The target was a bacterial ArsR family transcriptional regulator.

Target sequence: MIEKVIQALSEPKRREILQLVYEKELTSSSIASNFEISAPAISQHLKVLEGAGLVIVRKEGTKRYYGFKKEGFAELKQFIDHF

Starting minibinder sequence: DLEEAIEAAKESALRVLERKAEELRRRAPGGPERREVERKARRAMKLAPLFLDELEKEIKKQAKKNGGQPDPEEIKRIMEDHAGEIFDLVFTIL

Predicted starting complex, target first:
């Protein structure tokens, strides 16, 4: 699935989202407040990141928190270390 | 032609990465820190072609849709900027 990870990381906005959630879990609305693009666009970026396995979603009550998923980078790291 | 411009841009982007890596190597204080910089630089150099290939696909798609070739200097700038962003990604996340 390395292609899926490469495609997810090729978009600058998705890399920025990953940096935001690297230190702390955030809701989608909190993430969206950091950008000048629409909330639906942020939601689509989050779906791509989740589909690539690069973020983890944790439900707490009625809220969804997005966090960095370190394990999602394992295939990419194996590729790098193999070459 | 477009293919030549893209390949030249990729080569230029990889040279930018190598220069960034060399600068960090020179600034590393000592053995363990220098080894970490070397490891991350190697990762960035291995990853960059994958991301540049993906960007190439997008450039070709846009050129086909628009019926013309982008300016070779703009292709170069786009590729170099993209490589710099991937370098930063490796050094902040990987």
């Amino acid at each position: 699935m390395i292609e899926k990870v490469i495609q997810a990381l090729s978009e600058p906005k998705r890399r920025e989202i990953l940096q935001l959630v690297y230190e702390k879990e955030l809701t989608s609305s909190s993430i969206a407040s950091n950008f000048e693009i629409s909330a639906p666009a942020i939601s689509q970026h989050l779906k791509v990141l989740e589909g690539a396995g690069l973020v983890i979603v944790r439900k707490e009550g009625t809220k969804r928190y997005y966090g960095f998923k370190k394990e999602g980078f394992a295939e990419l790291k194996q590729f790098i270390d193999h070459f | 032609d477009l293919e030549e411009a893209i390949e030249a841009a990729k080569e230029s982007a990889l040279r930018v990465l190598e220069r960034k890596a060399e600068e960090l190597r020179r600034r590393a204080p000592g053995g363990p820190e220098r080894r970490e910089v070397e490891r991350k630089a190697r990762r960035a150099m291995k990853l960059a072609p994958l991301f540049l290939d993906e960007l190439e696909k997008e450039i070709k798609k846009q050129a086909k849709k628009n019926g013309g070739q982008p300016d070779p200097e703009e292709i170069k700038r786009i590729m170099e900027d993209h490589a710099g962003e991937i370098f930063d990604l490796v050094f902040t996340i990987l």

All structures and binding outcomes here were predicted by computer, and none was measured.

## Mutant 1: positions 46, 85 and 86

Once alanine was introduced in place of both Lys46 and Glu85, with arginine in place of Ile86, the binder was predicted to be weaker. Lys46, on its second helix, had hydrogen-bonded to the backbone of target Ile80 and Phe83. On its third helix, Glu85 had formed a salt bridge with target Arg15, and Ile86 had rested against that arginine. The mutant could not be placed reliably on the target, leaving the cause unresolved. The starting sequence remained the working design.

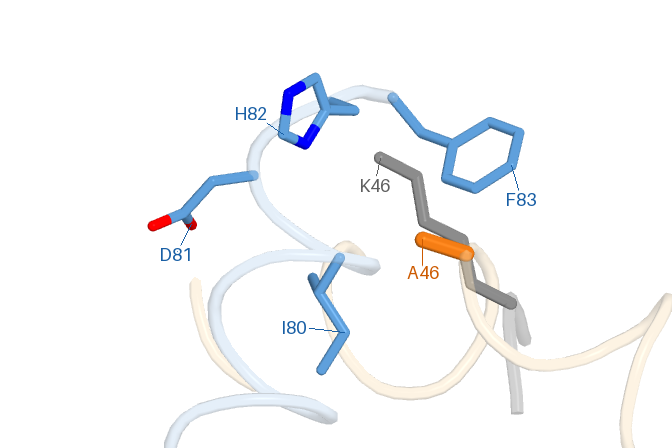
Alanine (orange) in place of binder Lys46 (gray), with target Ile80, Asp81, His82 and Phe83 (blue). Dashes in these pictures mark polar contacts in a single prediction; the text counts only contacts that most of the models share.

## Mutant 2: positions 46 and 82

Here arginine in place of Lys46 and glutamine in place of His82 were examined. Predicted binding was essentially unaffected. Arg46 still donated hydrogen bonds to the target backbone, now at Ile80 and Asp81, as a similarly long, basic side chain might. Position 82, on the third helix, exchanged contact with target Ser10 for a hydrogen bond to target Arg15. Neither substitution was kept.

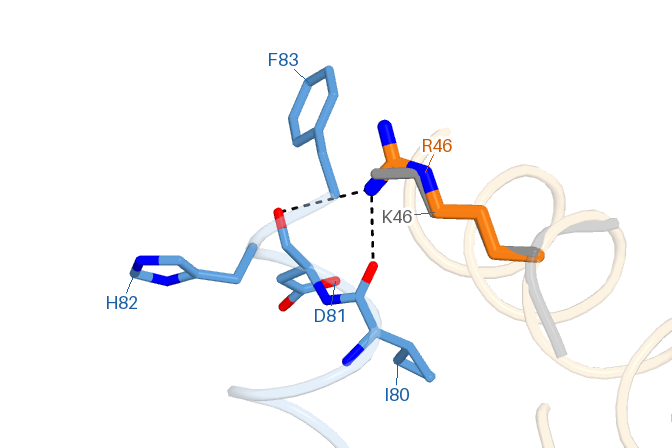
Arginine in place of binder Lys46, with target Ile80, Asp81 and Phe83.

## Mutant 3: position 85

For predicted binding, leucine in place of Glu85 was harmful, and it was discarded. Leucine had no charge with which to maintain the salt bridge to target Arg15. Without a dependable model of the complex, however, the loss of glutamate could not be separated from the arrival of a bulky hydrophobic group.

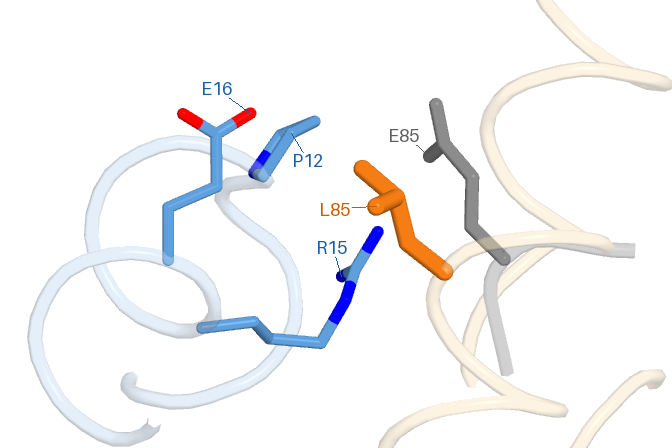
Leucine in place of binder Glu85, with target Pro12, Arg15 and Glu16.

## Mutant 4: positions 82, 85 and 89

With glutamate in place of His82, glycine in place of Glu85 and phenylalanine in place of Leu89, the binder was predicted to be tighter. Gly85 only grazed target Arg15, but Glu82 took over the salt bridge from about one helical turn away. Whereas Leu89 had met only target Arg15, the larger Phe89 also reached target Leu9 and Leu18. Relocating the charge and extending the nonpolar contact may both have helped, although neither was tested alone. This mutant became the working design.

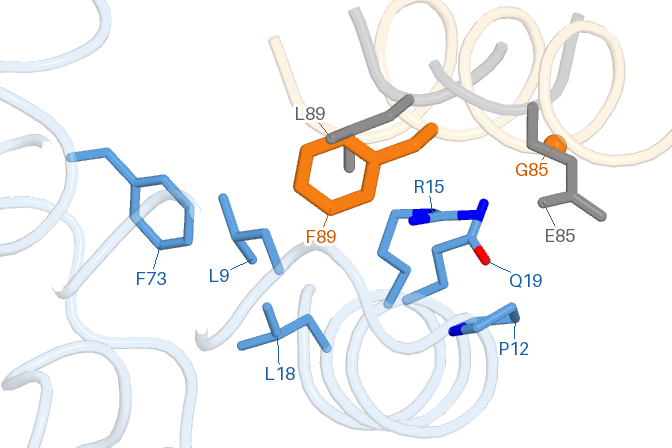
Phenylalanine in place of binder Leu89 and glycine in place of Glu85, with target Leu9, Arg15 and Leu18.

## Mutant 5: positions 51 and 58

Methionine in place of Phe51 and lysine in place of Glu58, both on the second helix, were examined next. Computed binding was greatly enhanced. Flexible Met51 preserved the ring's contacts with target Leu9 and Arg15 but gave up target Ile6. Glu58 had made no lasting contact, whereas Lys58 hydrogen-bonded to the backbone of target Ser10 and formed a salt bridge with target Glu11. A positive charge plausibly suited that acidic loop residue, but the gain could be assigned only to the pair. Both substitutions were carried forward.

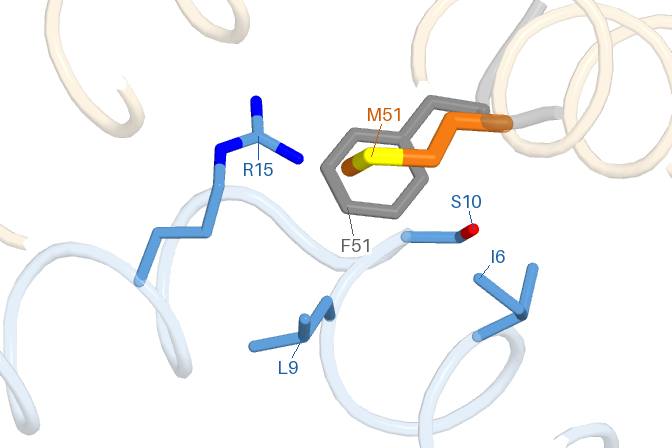
Methionine in place of binder Phe51, with target Ile6, Leu9, Ser10 and Arg15.

## Mutant 6: position 51

For modelled binding, lysine in place of Met51 was very harmful. Methionine had lain against target Leu9 and Arg15, while lysine lay against target Ile6 and Ser10 and hydrogen-bonded to the serine. Meanwhile binder Lys58 lost its bonds to target Ser10 and Glu11. A positive charge so near target Arg15 may have unsettled this region, and methionine was retained.

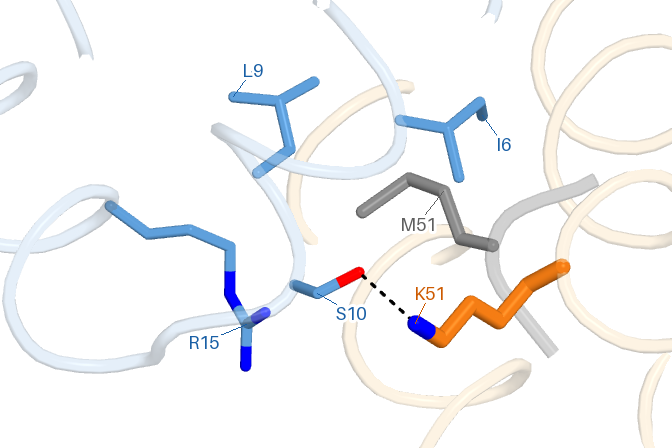
Lysine in place of binder Met51, with target Ile6, Leu9, Ser10 and Arg15.

## Mutant 7: positions 46, 51 and 89

Once glutamate stood in place of Lys46, isoleucine in place of Met51 and serine in place of Phe89, predicted binding became much weaker. No trustworthy arrangement of the complex emerged. On chemical grounds, glutamate could not donate lysine's hydrogen bonds to the target backbone, and serine was probably too short to span target Leu9, Arg15, Leu18 and Phe73. The separate effects were unknown, and the working design was unchanged.

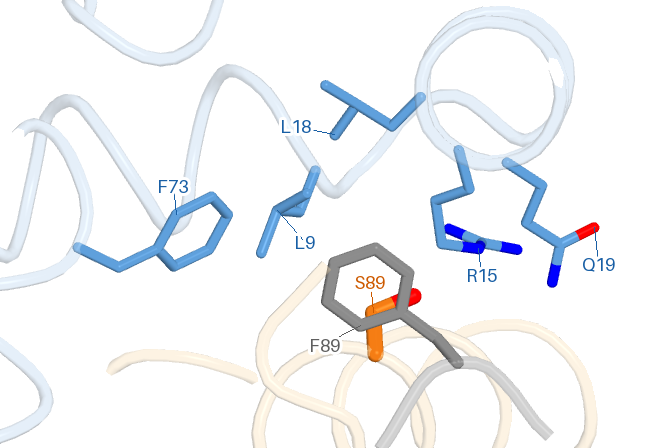
Serine in place of binder Phe89, with target Leu9, Arg15, Leu18 and Phe73.

## Mutant 8: position 89

Here glutamate in place of Phe89 was examined alone. It enhanced predicted binding. Glu89 gave up the ring's contact with target Phe73, but still lay against target Leu9, Arg15 and Leu18 and added a hydrogen bond to target Gln19. Its methylene groups apparently supplied enough packing, while its carboxylate suited the polar side of the patch.

Elsewhere, binder Arg43 and Lys46 gained contacts with target Asp81, and binder Leu47 reached target Ile2, although Met51 lost touch with target Leu9 and Arg15. Some of the benefit may therefore have come from a wider adjustment of the interface. Glu89 joined the working design.

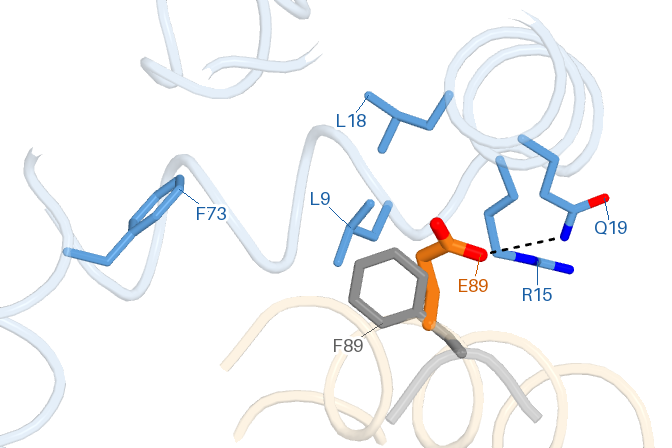
Glutamate in place of binder Phe89, with target Leu9, Arg15, Leu18, Gln19 and Phe73.

## Mutant 9: positions 47, 57 and 92

For computed binding, the combination of phenylalanine in place of Leu47, arginine in place of Lys57 and isoleucine in place of Thr92 was very damaging. Leu47, on the second helix, had sat among target Ile2, Ile6 and Ile80. The ring left Ile2 and reached target Leu9 and Leu76, while binder Lys46 lost hydrogen bonds to target Asp81 and Phe83. Position 57 still had no stable partner, and Ile92 merely brushed target Tyr22, where threonine had rested. The ring may have displaced its neighbors, but this mutant did not isolate its effect. All three substitutions were dropped.

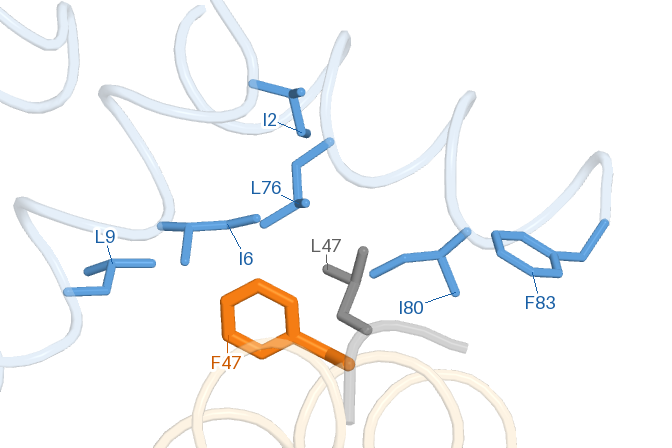
Phenylalanine in place of binder Leu47, with target Ile2, Ile6, Leu9, Leu76 and Ile80.

## Mutant 10: position 54

Once valine was introduced in place of Glu54, the binder was predicted to be far weaker. Both side chains reached from the second helix to target Ile6 and Gln7, so the local contacts did not explain the result. Farther away, binder Arg43 and Lys46 lost contacts with target Asp81, and binder Leu47 left target Ile6, suggesting that the helix sat differently. Glu54 was retained.

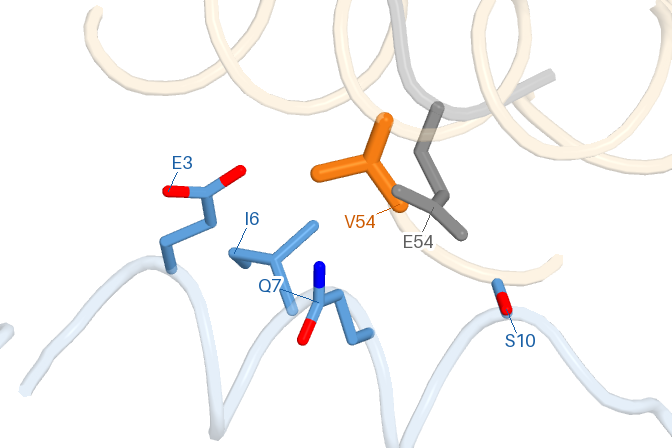
Valine in place of binder Glu54, with target Glu3, Ile6, Gln7 and Ser10.

## Mutant 11: positions 54, 86 and 93

This mutant tested leucine in place of Glu54, glutamine in place of Ile86 and phenylalanine in place of Ile93. Expected binding was sharply diminished, and none was kept. Besides the contacts of Glu54, the changes put at risk those of Ile86 with target Leu9 and Ser10, and of Ile93 with target Phe68. The modelled complex was too uncertain to show which mattered.

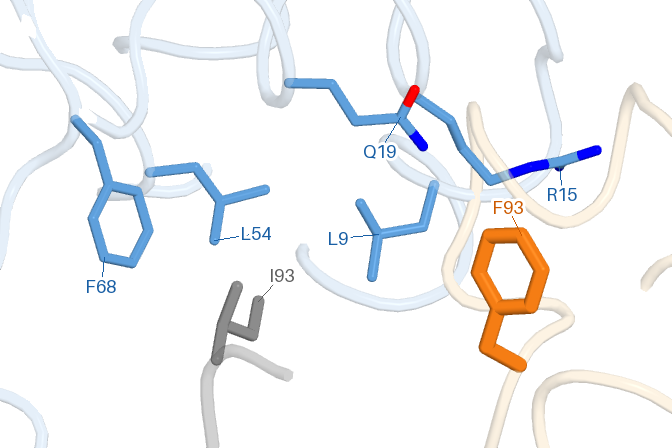
Phenylalanine in place of binder Ile93, overlaid on the working design's pose, with target Gln19, Leu54 and Phe68.

## Mutant 12: positions 53 and 89

For predicted binding, alanine in place of Asp53 together with phenylalanine in place of Glu89 was harmful. Position 53 made no persistent target contact in either form. Phe89 regained target Phe73 but lacked the hydrogen bond to target Gln19. This reversal of mutant 8 probably explained the decline, and the working design stood.

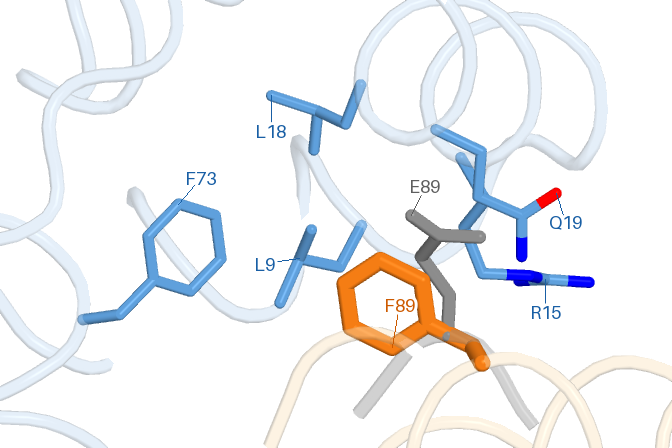
Phenylalanine in place of binder Glu89, with target Arg15, Gln19 and Phe73.

## Mutant 13: positions 47 and 89

With phenylalanine in place of both Leu47 and Glu89, modelled binding became much weaker. Phe47 again traded target Ile2 for Leu9 and Leu76, and Phe89 touched target Gln19 without hydrogen-bonding to it. Binder Lys46 lost its bonds to the backbone of target Ile80 and Asp81. The fall exceeded that of mutant 12, suggesting an added cost from the ring at position 47. Neither substitution was adopted.

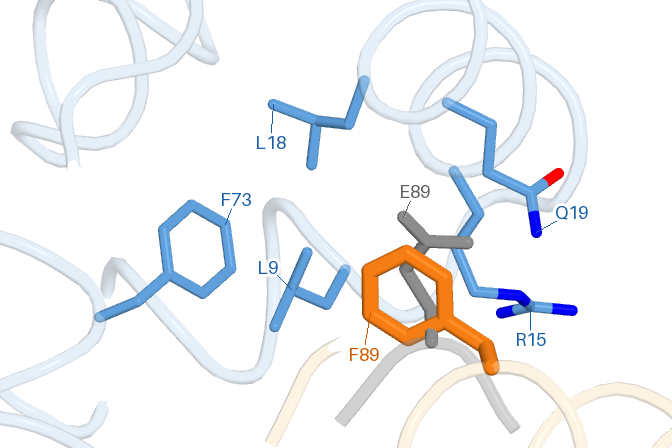
Phenylalanine in place of binder Glu89, with target Leu9, Arg15, Leu18 and Gln19.

## Mutant 14: position 47

Here phenylalanine in place of Leu47 was examined by itself. Predicted binding was greatly diminished. The ring kept leucine's partners, target Ile2, Ile6 and Ile80, yet binder Lys58 lost its hydrogen bond to target Ser10, and binder Glu82 its salt bridge to target Arg15. Binder Glu54 also approached the like charge of target Glu3. The extra bulk seemed to fit only at the expense of polar contacts elsewhere, and leucine stayed.

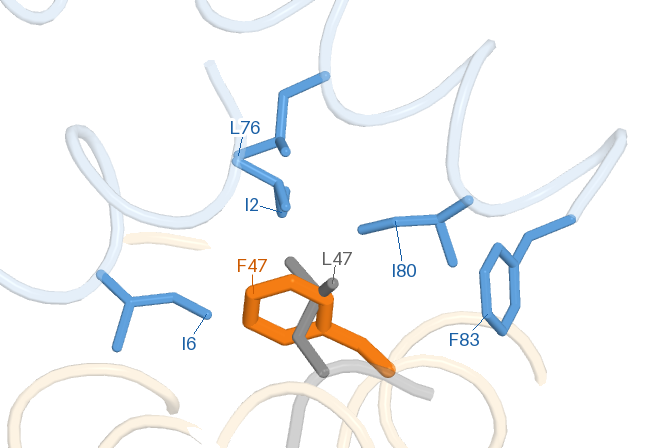
Phenylalanine in place of binder Leu47, with target Ile2, Ile6 and Ile80.

## Mutant 15: positions 52, 89 and 90

For computed binding, alanine in place of Leu52, phenylalanine in place of Glu89 and glycine in place of Val90 were together very harmful. Position 52 had no regular target contact before or after, Gly90 lost valine's faint contact with target Ile6 and Leu9, and Phe89 could not hydrogen-bond to target Gln19. The smaller residues may also have loosened the binder's own fold, particularly as glycine tends to destabilize helices. The mutant was set aside.

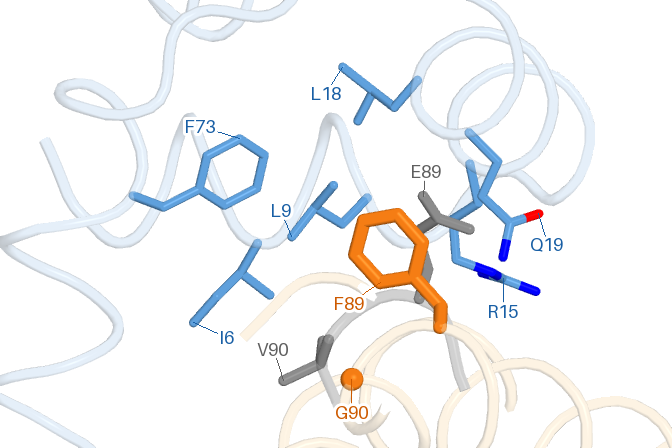
Phenylalanine in place of binder Glu89 and glycine in place of Val90, with target Ile6, Leu9, Gln19 and Phe73.

## Mutant 16: positions 43, 46 and 82

Once tyrosine stood in place of Arg43, glutamate in place of Lys46 and proline in place of Glu82, predicted binding became far weaker. The substitutions removed the side chains that had formed salt bridges with target Asp81 and Arg15 and hydrogen bonds with the target's C-terminal backbone. Proline might also have distorted the third helix. With no reliable placement of the binder, these explanations remained conjecture, and the working design was kept.

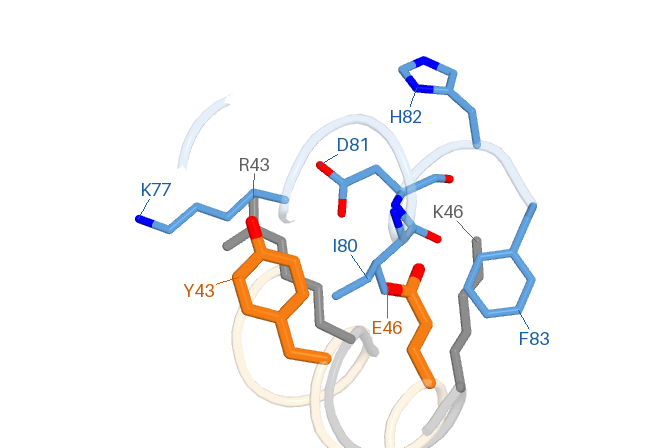
Tyrosine in place of binder Arg43 and glutamate in place of Lys46, overlaid on the working design's pose, with target Lys77, Ile80, Asp81 and Phe83.

## Mutant 17: positions 18 and 89

Here arginine in place of Glu18 and phenylalanine in place of Glu89 were examined. Modelled binding was diminished, and neither was kept. Binder position 18, on the first helix, had no sustained target contact with either residue. Phe89 again exchanged the hydrogen bond to target Gln19 for contact with target Phe73, as in mutant 12, making it the likelier cause.

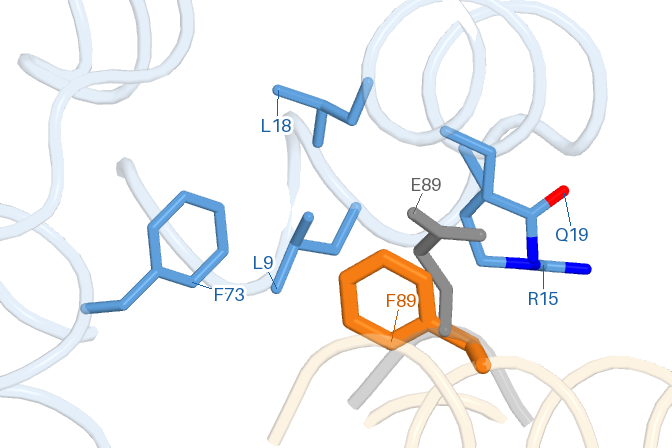
Phenylalanine in place of binder Glu89, with target Leu18, Gln19 and Phe73.

## What the predictions favored

Mutant 8 was the best design overall, with far better predicted binding than the start. It carried methionine in place of Phe51, lysine in place of Glu58, glutamate in place of His82, glycine in place of Glu85 and glutamate in place of Leu89.

Final sequence: DLEEAIEAAKESALRVLERKAEELRRRAPGGPERREVERKARRAMKLAPLMLDELEKKIKKQAKKNGGQPDPEEIKRIMEDEAGGIFDEVFTIL

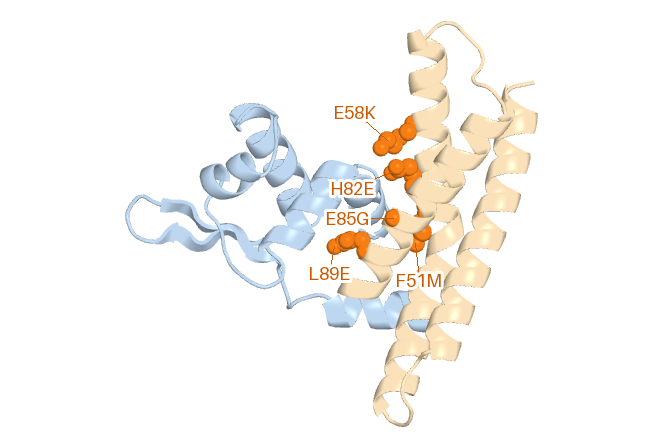
The final complex, with the target pale blue, the binder pale orange and side chains that differ from the start as orange spheres.

On the binder's second helix, the predictions favored aliphatic side chains flanked by charged ones. Leu47 and Leu50 covered target Ile2 and Ile6, with Leu47 also meeting target Ile80. On one side, basic Arg43 and Lys46 engaged target Asp81 and the nearby backbone, and arginine appeared acceptable at position 46. On the other, Glu54 lay against target Ile6 and Gln7, and Lys58 reached the backbone of target Ser10.

On the third helix, the predictions favored an acidic partner for target Arg15, supplied by Glu82, and a glutamate at position 89 that combined packing with a hydrogen bond to target Gln19. Hydrophobic Ile86, Ile93 and Leu94 covered target Leu9, Phe68 and Phe73, respectively.

The clearest choices to avoid, each predicted to weaken binding on its own, were phenylalanine at binder position 47, lysine at 51, valine at 54 and, in the starting design, leucine at 85. Phenylalanine at 89 was less favored than glutamate. Removing the positive charge at 46 also looked unfavorable, although it was tested only alongside other substitutions.